# Reviewing antibody Fv mutations against an Asp23/Gls24 family protein

The target, an Asp23/Gls24 family envelope stress response protein from Actinomycetota: MSEQIEIDGTTLSPAVLEKIVSVAATGIDGVSALGGAGIAGLVQKAGRHEIDVALDESGGIVVTIHIQVTYGRPIRDIAADVRCAVSDAITGQVGRPVSAVDIFVDAISFDE

The starting Fv: VH: QVQLVQSGAELKKPGSSVKVSCKASGYTFTRYSYNWVKQAPGQGLEWIGRINGRSGTTHYNQDFKDKATLTVDKSTNTAYMELSSLRSEDTAVYYCAREEDFGLSDWGQGTLVTVSS VL: DIQMTQSPSTLSASVGDRVTITCKASENVIVLLSWYQQKPGKAPKLLIYGADTLQTGVPSRFSGSGSGTDFTLTISSLQPDDFATYYCGQQNILSATFGQGTKVEVK

Predicted starting complex, target first:
């Protein structure tokens, strides 16, 4: 029902926050895609929200993101880079604290 | 229906000041920020600053920090911009606009301020 | 200060043409980039926000793309109503900056 949220004197749709997160995460070396319903044979209308953005009780932003990673770099290092990039993008552009960035690695891909 | 109605045109002498109003209607005033934009004759758009409709917190373009003062009156749903120490280069149309999704979603009709000796 | 550079400054086109306007930011603005249309004597009108999201009521022939520093506004098939000046603008919590504008005029 609530399609927009008020963040620090700006009313935003969640879609704008999701775009910020998407660009920040996919810019990290080792992230090959956002995770989702990419399994062959599945109905396309399922599993489309790889990014969830919410406010916690204190008004901080909580991000949940699903990613696919390229085999090679330690997953822990990729996740740390994603967490920093997402947090920095939100605080720098939106001016709101980020309480958590919860990262799920859904798949590992292999470059040739 | 979102509406921003600005005060009328002003003819001012150099050295004086002017206060432009921007009255909002059709929505909850305090949920948004209000931006002010200058457009000199034949020129592009220049951002002056923004004010939070709830808290009154402001951010200014450095070039306007000593020129413009932004305020809001929550009881009348009105944003204001005051320009001080007017000079001929301050002659322009001034717009107020409501900020949504980090875009200027709704604009007032503009207020022409003319500064002439 | 973030600088926004549009190209071209002026564009001559005919009804039915595909029109492309570009905007470059001096710093990474992620997706916080909007496009505005302005006709003489009128206030600007928001077309696109968040780089690629069409504002309600804007015809689907308008589209935006890009992220980071490079952005594009496209009009797929120019209509008579589309002769106007177009501005890009970035905005975050601290500041906003407009490009210098692109005038789209009758060839």
């Amino acid at each position: 029902m609530s399609e927009q949220i008020e963040i620090d004197g700006t009313t935003l749709s969640p879609a704008v926050l999701e775009k910020i997160v998407s660009v920040a995460a996919t810019g990290i070396d080792g992230v090959s895609a956002l995770g989702g319903a990419g399994i062959a044979g599945l109905v396309q209308k399922a599993g489309r929200h790889e990014i969830d953005v919410a406010l916690d009780e204190s008004g901080g932003i909580v991000v949940t993101i699903h990613i696919q990673v390229t085999y090679g770099r330690p997953i822990r290092d990729i996740a740390a880079d994603v967490r920093c990039a997402v947090s920095d993008a939100i605080t720098g552009q939106v001016g709101r604290p980020v309480s958590a960035v919860d990262i799920f690695v859904d798949a590992i891909s292999f470059d040739e | 229906q979102v509406q921003l109605v600005q005060s009328g045109a002003e003819l001012k002498k150099p050295g004086s000041s002017v206060k432009v109003s921007c009255k909002a209607s059709g929505y909850t005033f305090t949920r948004y920020s209000y931006n002010w934009v200058k457009q000199a004759p034949g020129q592009g758009l220049e951002w002056i600053g923004r004010i939070n409709g709830r808290s009154g917190t402001t951010h200014y373009n450095q070039d306007f920090k000593d020129k413009a003062t932004l305020t809001v009156d929550k009881s009348t749903n009105t944003a204001y911009m005051e320009l001080s120490s007017l000079r001929s280069e301050d002659t322009a149309v001034y717009y107020c606009a409501r900020e949504e999704d980090f875009g200027l979603s709704d604009w007032g009709q503009g207020t022409l301020v003319t500064v002439s000796s | 200060d973030i600088q926004m550079t549009q190209s071209p400054s002026t564009l001559s086109a005919s009804v039915g043409d595909r029109v492309t306007i570009t905007c470059k930011a001096s710093e990474n603005v992620i997706v916080l980039l909007s496009w505005y249309q302005q006709k003489p004597g009128k206030a600007p009108k928001l077309l696109i926000y968040g780089a690629d999201t069409l504002q309600t009521g804007v015809p689907s022939r308008f589209s935006g793309s890009g992220s980071g520093t490079d952005f594009t506004l496209t009009i797929s098939s120019l209509q008579p109503d589309d002769f106007a000046t177009y501005y890009c603008g970035q905005q975050n919590i601290l500041s906003a900056t407009f490009g210098q504008g692109t005038k789209v005029e009758v060839k």

H: and L: mark heavy- and light-chain residues, numbered sequentially along each chain; unprefixed residues are the target's. The heavy chain meets the strand and loop region from Q4 to S13, while the light chain covers helical surfaces around V16, K19, I20, V23, A89 and Q93. All structures and binding effects here are computed, not measured. Each variant is compared with the template, the best design so far.

## H:R54I, H:E100D and H:D101F

Predicted affinity after these mutations stands far below the template's. H:R54I trades a salt bridge with E6 for packing on D8, and the shorter H:D100 loses the hydrogen bond to Q4. H:F101 keeps the backbone pairing with T11 but drops the hydrogen bonds to S13. The polar losses may add up.

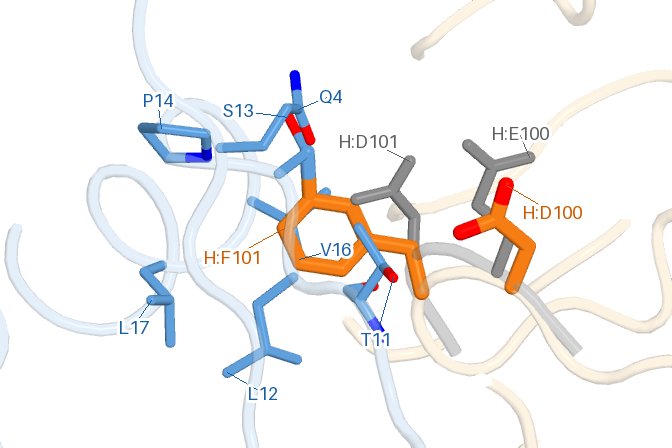
H:D101F and H:E100D near Q4, T11, L12 and S13, with old side chains gray, new ones orange and target residues blue. Here and below, any dashes link polar atoms that lie close in one sampled model; the discussion ignores those that don't recur across predictions.

## H:R31K and L:V31W

Introduce this pair and modelled binding declines sharply. H:R31 had a backbone hydrogen bond to T11, and L:V31 lay against K19 and I20. The variant cannot be placed reliably, so its contacts offer no explanation.

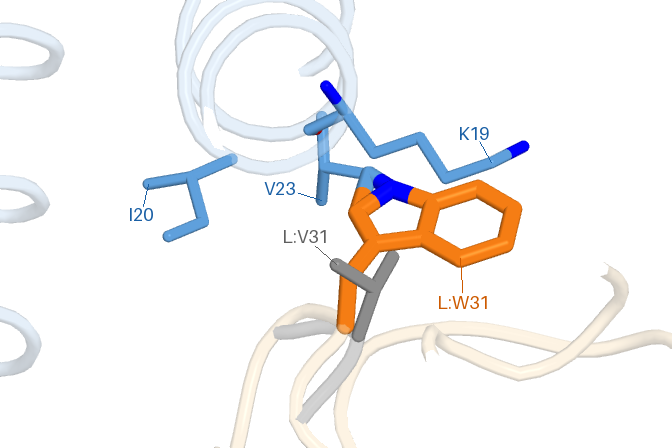
L:V31W beside K19, I20 and V23.

## H:S55K and L:I93Y

Adding these mutations is expected to make binding tighter. H:S55 had no consistent partner, whereas lysine forms a salt bridge with D8. L:Y93 preserves the backbone pairing with Q93 and extends the packing on Q93, V94 and G95 to G92. Either change could help, and both enter the template.

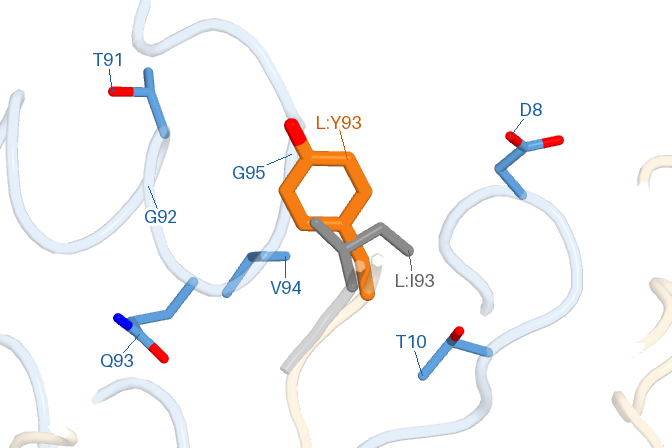
L:I93Y beside G92, Q93, V94 and G95.

## H:R31L, H:Y32N and L:Y49F

This variant is predicted to bind about as well as the template. H:R31L gives up a salt bridge with E6, present in this template, and the bond to T11. H:N32 only grazes T11, where tyrosine packed. L:F49 still covers V16, suggesting the hydroxyl is dispensable. The template stays.

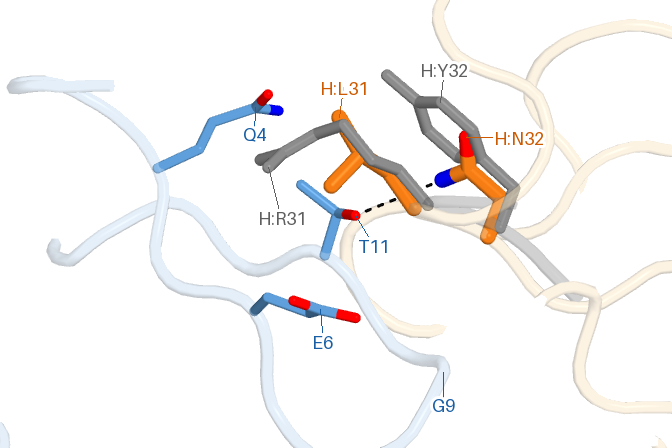
H:R31L and H:Y32N near E6, G9 and T11.

## L:V31N, L:N92M and L:Y93R

Computed affinity falls well below the template's. L:N31 loses I20, L:M92 largely withdraws from Q93, and L:R93 keeps G92 and a hydrogen bond to Q93 but leaves V94 and G95. Putting polar side chains where hydrophobic packing had been is a plausible cause.

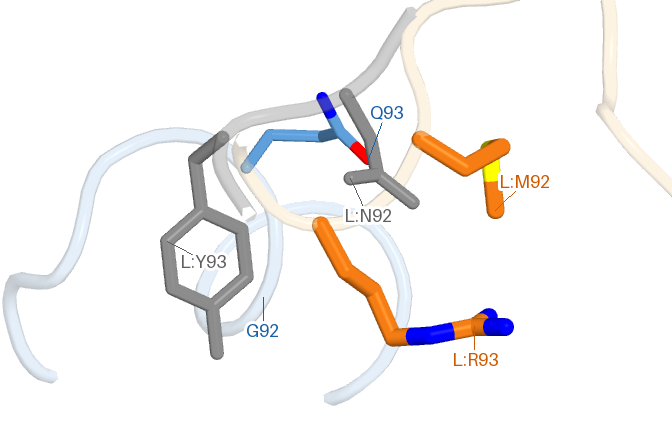
L:Y93R and L:N92M near G92 and Q93, with the old binder overlaid on the new pose.

## H:D101S

Introduce H:D101S and the prediction improves. Serine retains the backbone pairing with T11, packing on L12 and a bond to the S13 backbone, but loses V16 and the other S13 bond. Elsewhere, H:N52 gains G9 and H:R54 gains D8, while H:K55 loses its salt bridge. A small neutral residue may be easier to bury beside L12 than a carboxylate. This becomes the template.

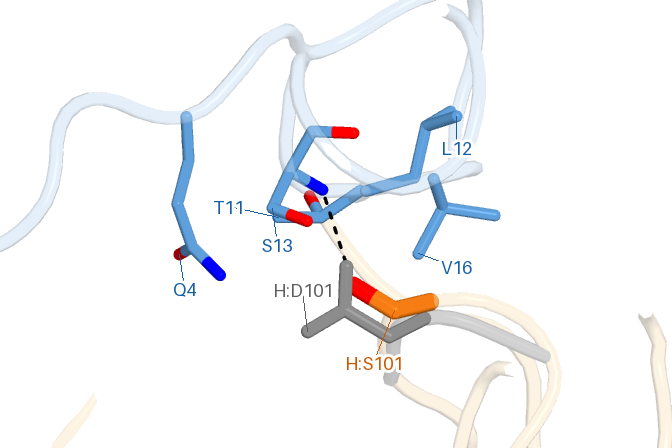
H:D101S beside T11, L12, S13 and V16.

## H:F102A and L:I30S

These mutations are expected to make binding much weaker. H:F102A loses V94, and L:I30S abandons I20, V23 and A89, keeping only Q93. Both remove hydrophobic bulk, probably leaving the helical surface poorly covered; their shares cannot be separated.

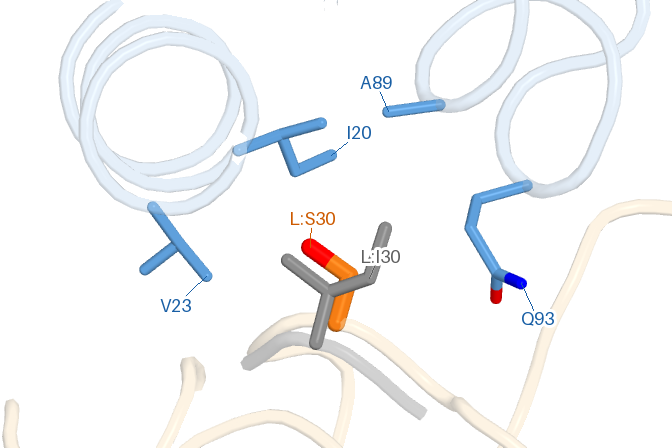
L:I30S near I20, V23, A89 and Q93.

## H:R31G

Modelled binding with H:R31G is on a par with the template's. Glycine loses the packing and salt bridge with E6 but keeps the backbone hydrogen bond to T11. The arginine side chain apparently contributes little, and the template is unchanged.

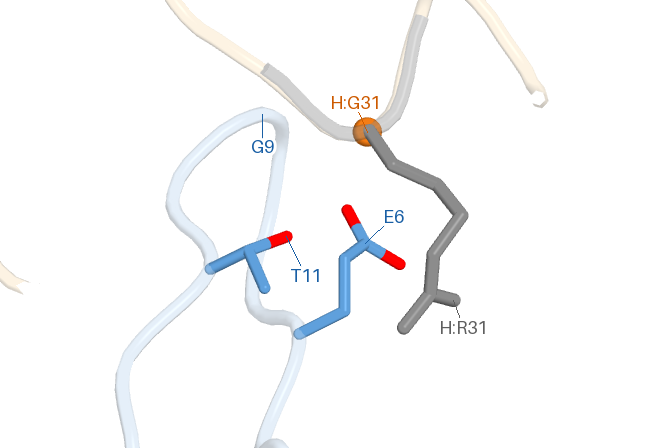
H:R31G near E6, G9 and T11.

## H:S33G and L:D52E

Predicted affinity stays level, so neither mutation is kept. H:G33 loses serine's hydrogen bonds to G9, while L:E52 maintains the salt bridge with K19. New bonds from H:R31 to T11 and H:K55 to D8 may compensate.

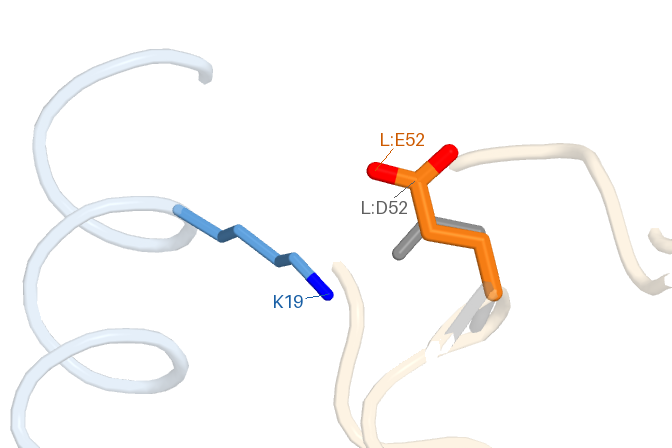
L:D52E beside K19.

## L:T53S

Introduce L:T53S and modelled binding does not shift appreciably. Serine hydrogen-bonds to K19 as threonine does, so the methyl group seems unnecessary. The template retains threonine.

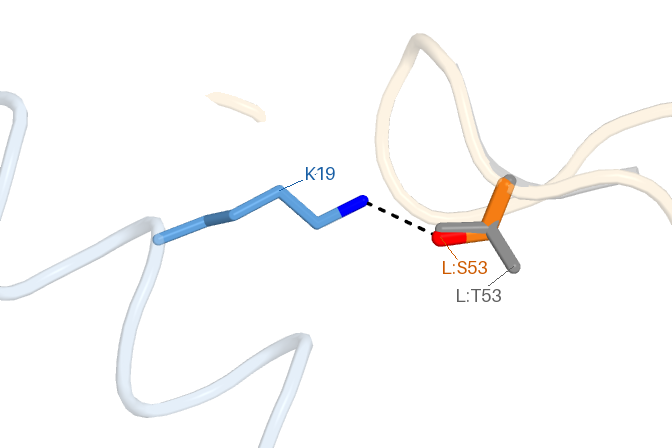
L:T53S beside K19.

## H:S33P

Adding proline here is expected to make little difference. Lacking both an amide hydrogen and a hydroxyl, it loses the bonds to G9. Packing on T10 and a new backbone pairing between H:R31 and T11 may offset this. Serine stays.

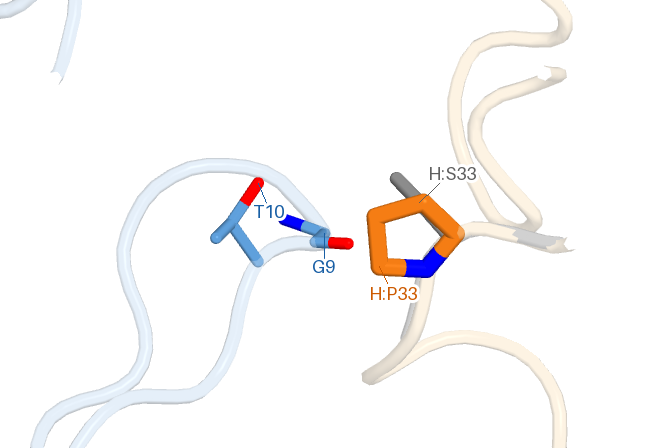
H:S33P near G9 and T10.

## L:I30V, L:D52E and L:Y93N

This variant is predicted to bind less well than the template. L:V30 no longer reaches A89, and L:N93 loses G92. L:E52 still pairs with K19, but L:G50 and L:T53 lose their bonds to it. Reduced coverage and a looser hold on K19 may both matter.

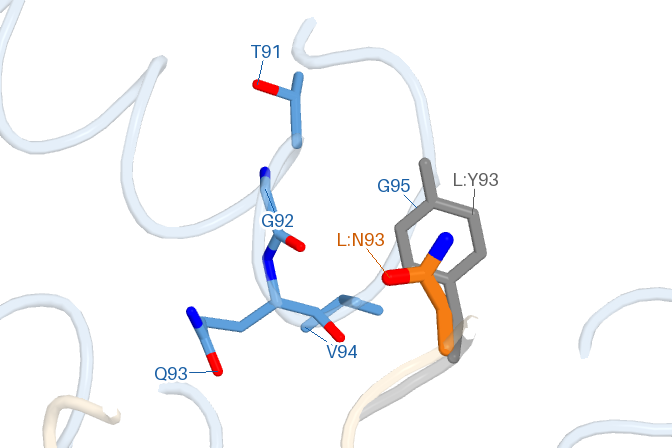
L:Y93N beside G92, Q93, V94 and G95.

## H:R54Y

Computed affinity after H:R54Y matches the template's, and the mutation is not retained. Tyrosine keeps the packing on D8 without the salt bridge to E6, suggesting that this charge pair is expendable.

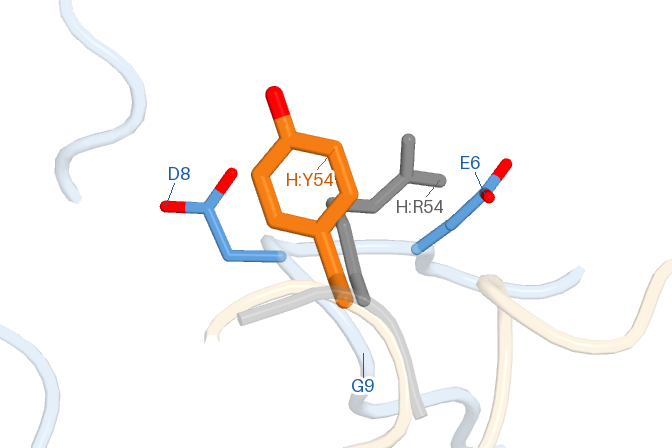
H:R54Y near E6, D8 and G9.

## H:R31K and L:Y93H

Introduce these two and predicted binding holds steady, leaving the template in place. H:K31 loses the E6 salt bridge but still bonds to T11. L:H93 keeps Q93, V94 and G95, exchanging packing on G92 for a backbone-directed hydrogen bond. Tolerance of H:R31K here points to L:V31W as the earlier problem, although the templates differ.

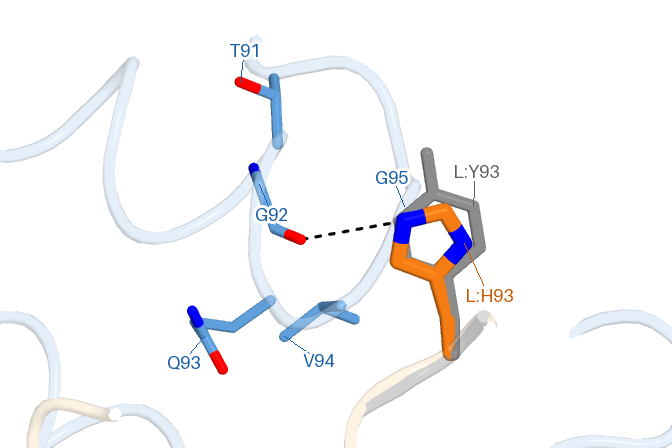
L:Y93H beside G92, Q93, V94 and G95.

## H:S101Y and L:I30G

This pair is expected to weaken binding considerably. H:Y101 gains Q4 but loses the hydrogen bond to S13. L:G30 has no side chain to cover I20, V23 and A89. That echoes L:I30S, though an aromatic residue at H:101 may also be costly.

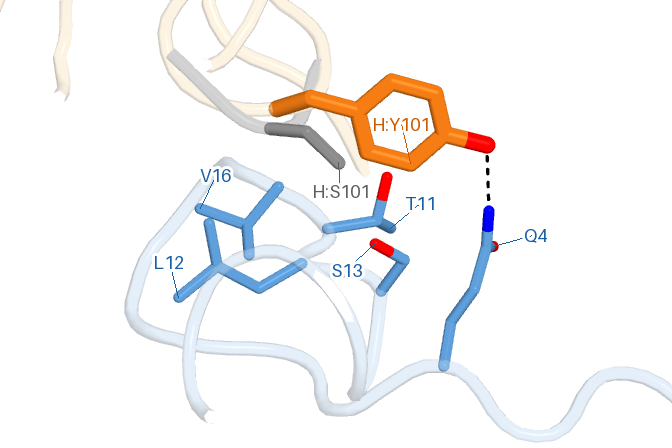
H:S101Y near Q4, T11, L12 and S13.

## H:R31Y, L:I30Y and L:T53S

This variant is predicted to bind better than the template, and all three mutations are kept. H:Y31 packs on E6 without the salt bridge and still bonds to T11, L:S53 holds K19, and H:K55 regains its salt bridge with D8. L:Y30 adds A24 to isoleucine's contacts. Since L:T53S alone is neutral and H:31 is permissive, this broader packing is the likeliest contributor, though it is not isolated.

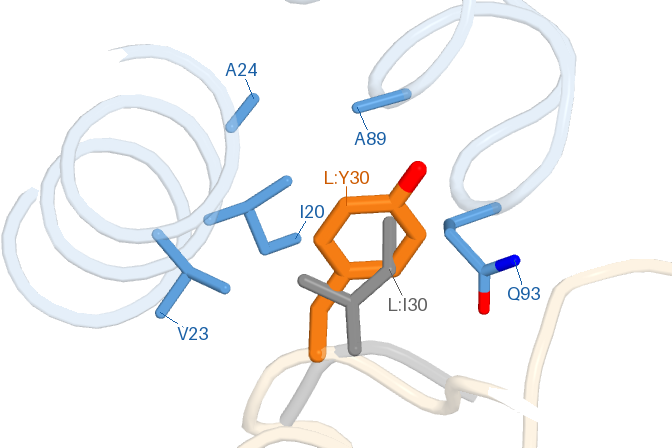
L:I30Y beside I20, V23, A24, A89 and Q93.

## The resulting design

The best design overall: VH: QVQLVQSGAELKKPGSSVKVSCKASGYTFTYYSYNWVKQAPGQGLEWIGRINGRKGTTHYNQDFKDKATLTVDKSTNTAYMELSSLRSEDTAVYYCAREESFGLSDWGQGTLVTVSS VL: DIQMTQSPSTLSASVGDRVTITCKASENVYVLLSWYQQKPGKAPKLLIYGADSLQTGVPSRFSGSGSGTDFTLTISSLQPDDFATYYCGQQNYLSATFGQGTKVEVK

It carries H:R31Y, H:S55K, H:D101S, L:I30Y, L:T53S and L:I93Y. Its modelled interface is confident, and its predicted binding is far better than the starting Fv's.

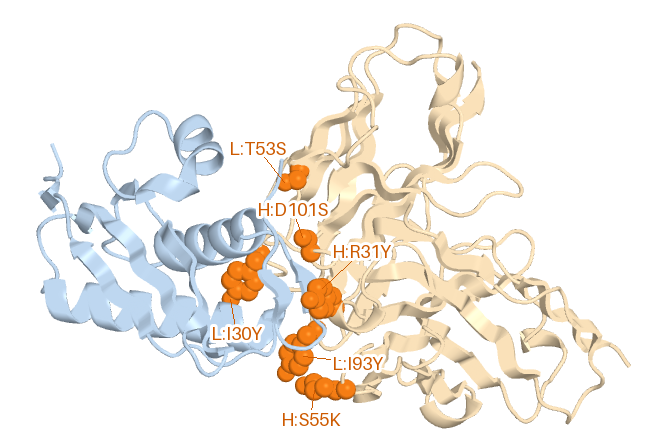
The whole final complex, with the target pale blue, the binder pale orange and side chains that differ from the start as orange spheres.

## What the target wants

The predictions favor a large hydrophobic side chain at L:30, spanning I20, V23, A24 and A89, and a ring at L:93 that covers G92 to G95 while its backbone pairs with Q93. They support keeping L:V31 on I20 and H:F102 on V94, and surrounding K19 with an acid at L:52 and a hydroxyl at L:53.

Along the strand, they favor a small neutral H:101 bonded to the T11 and S13 backbones. Lysine at H:55 complements D8, although it sits near the like-charged R96. H:31, H:33 and H:54 tolerate substitution, and salt bridges to E6 appear optional.

Avoid shrinking L:30 or H:102, replacing L:V31 with tryptophan or asparagine, or placing aromatics at H:101. Each appears only in variants predicted to bind worse, though always alongside other mutations.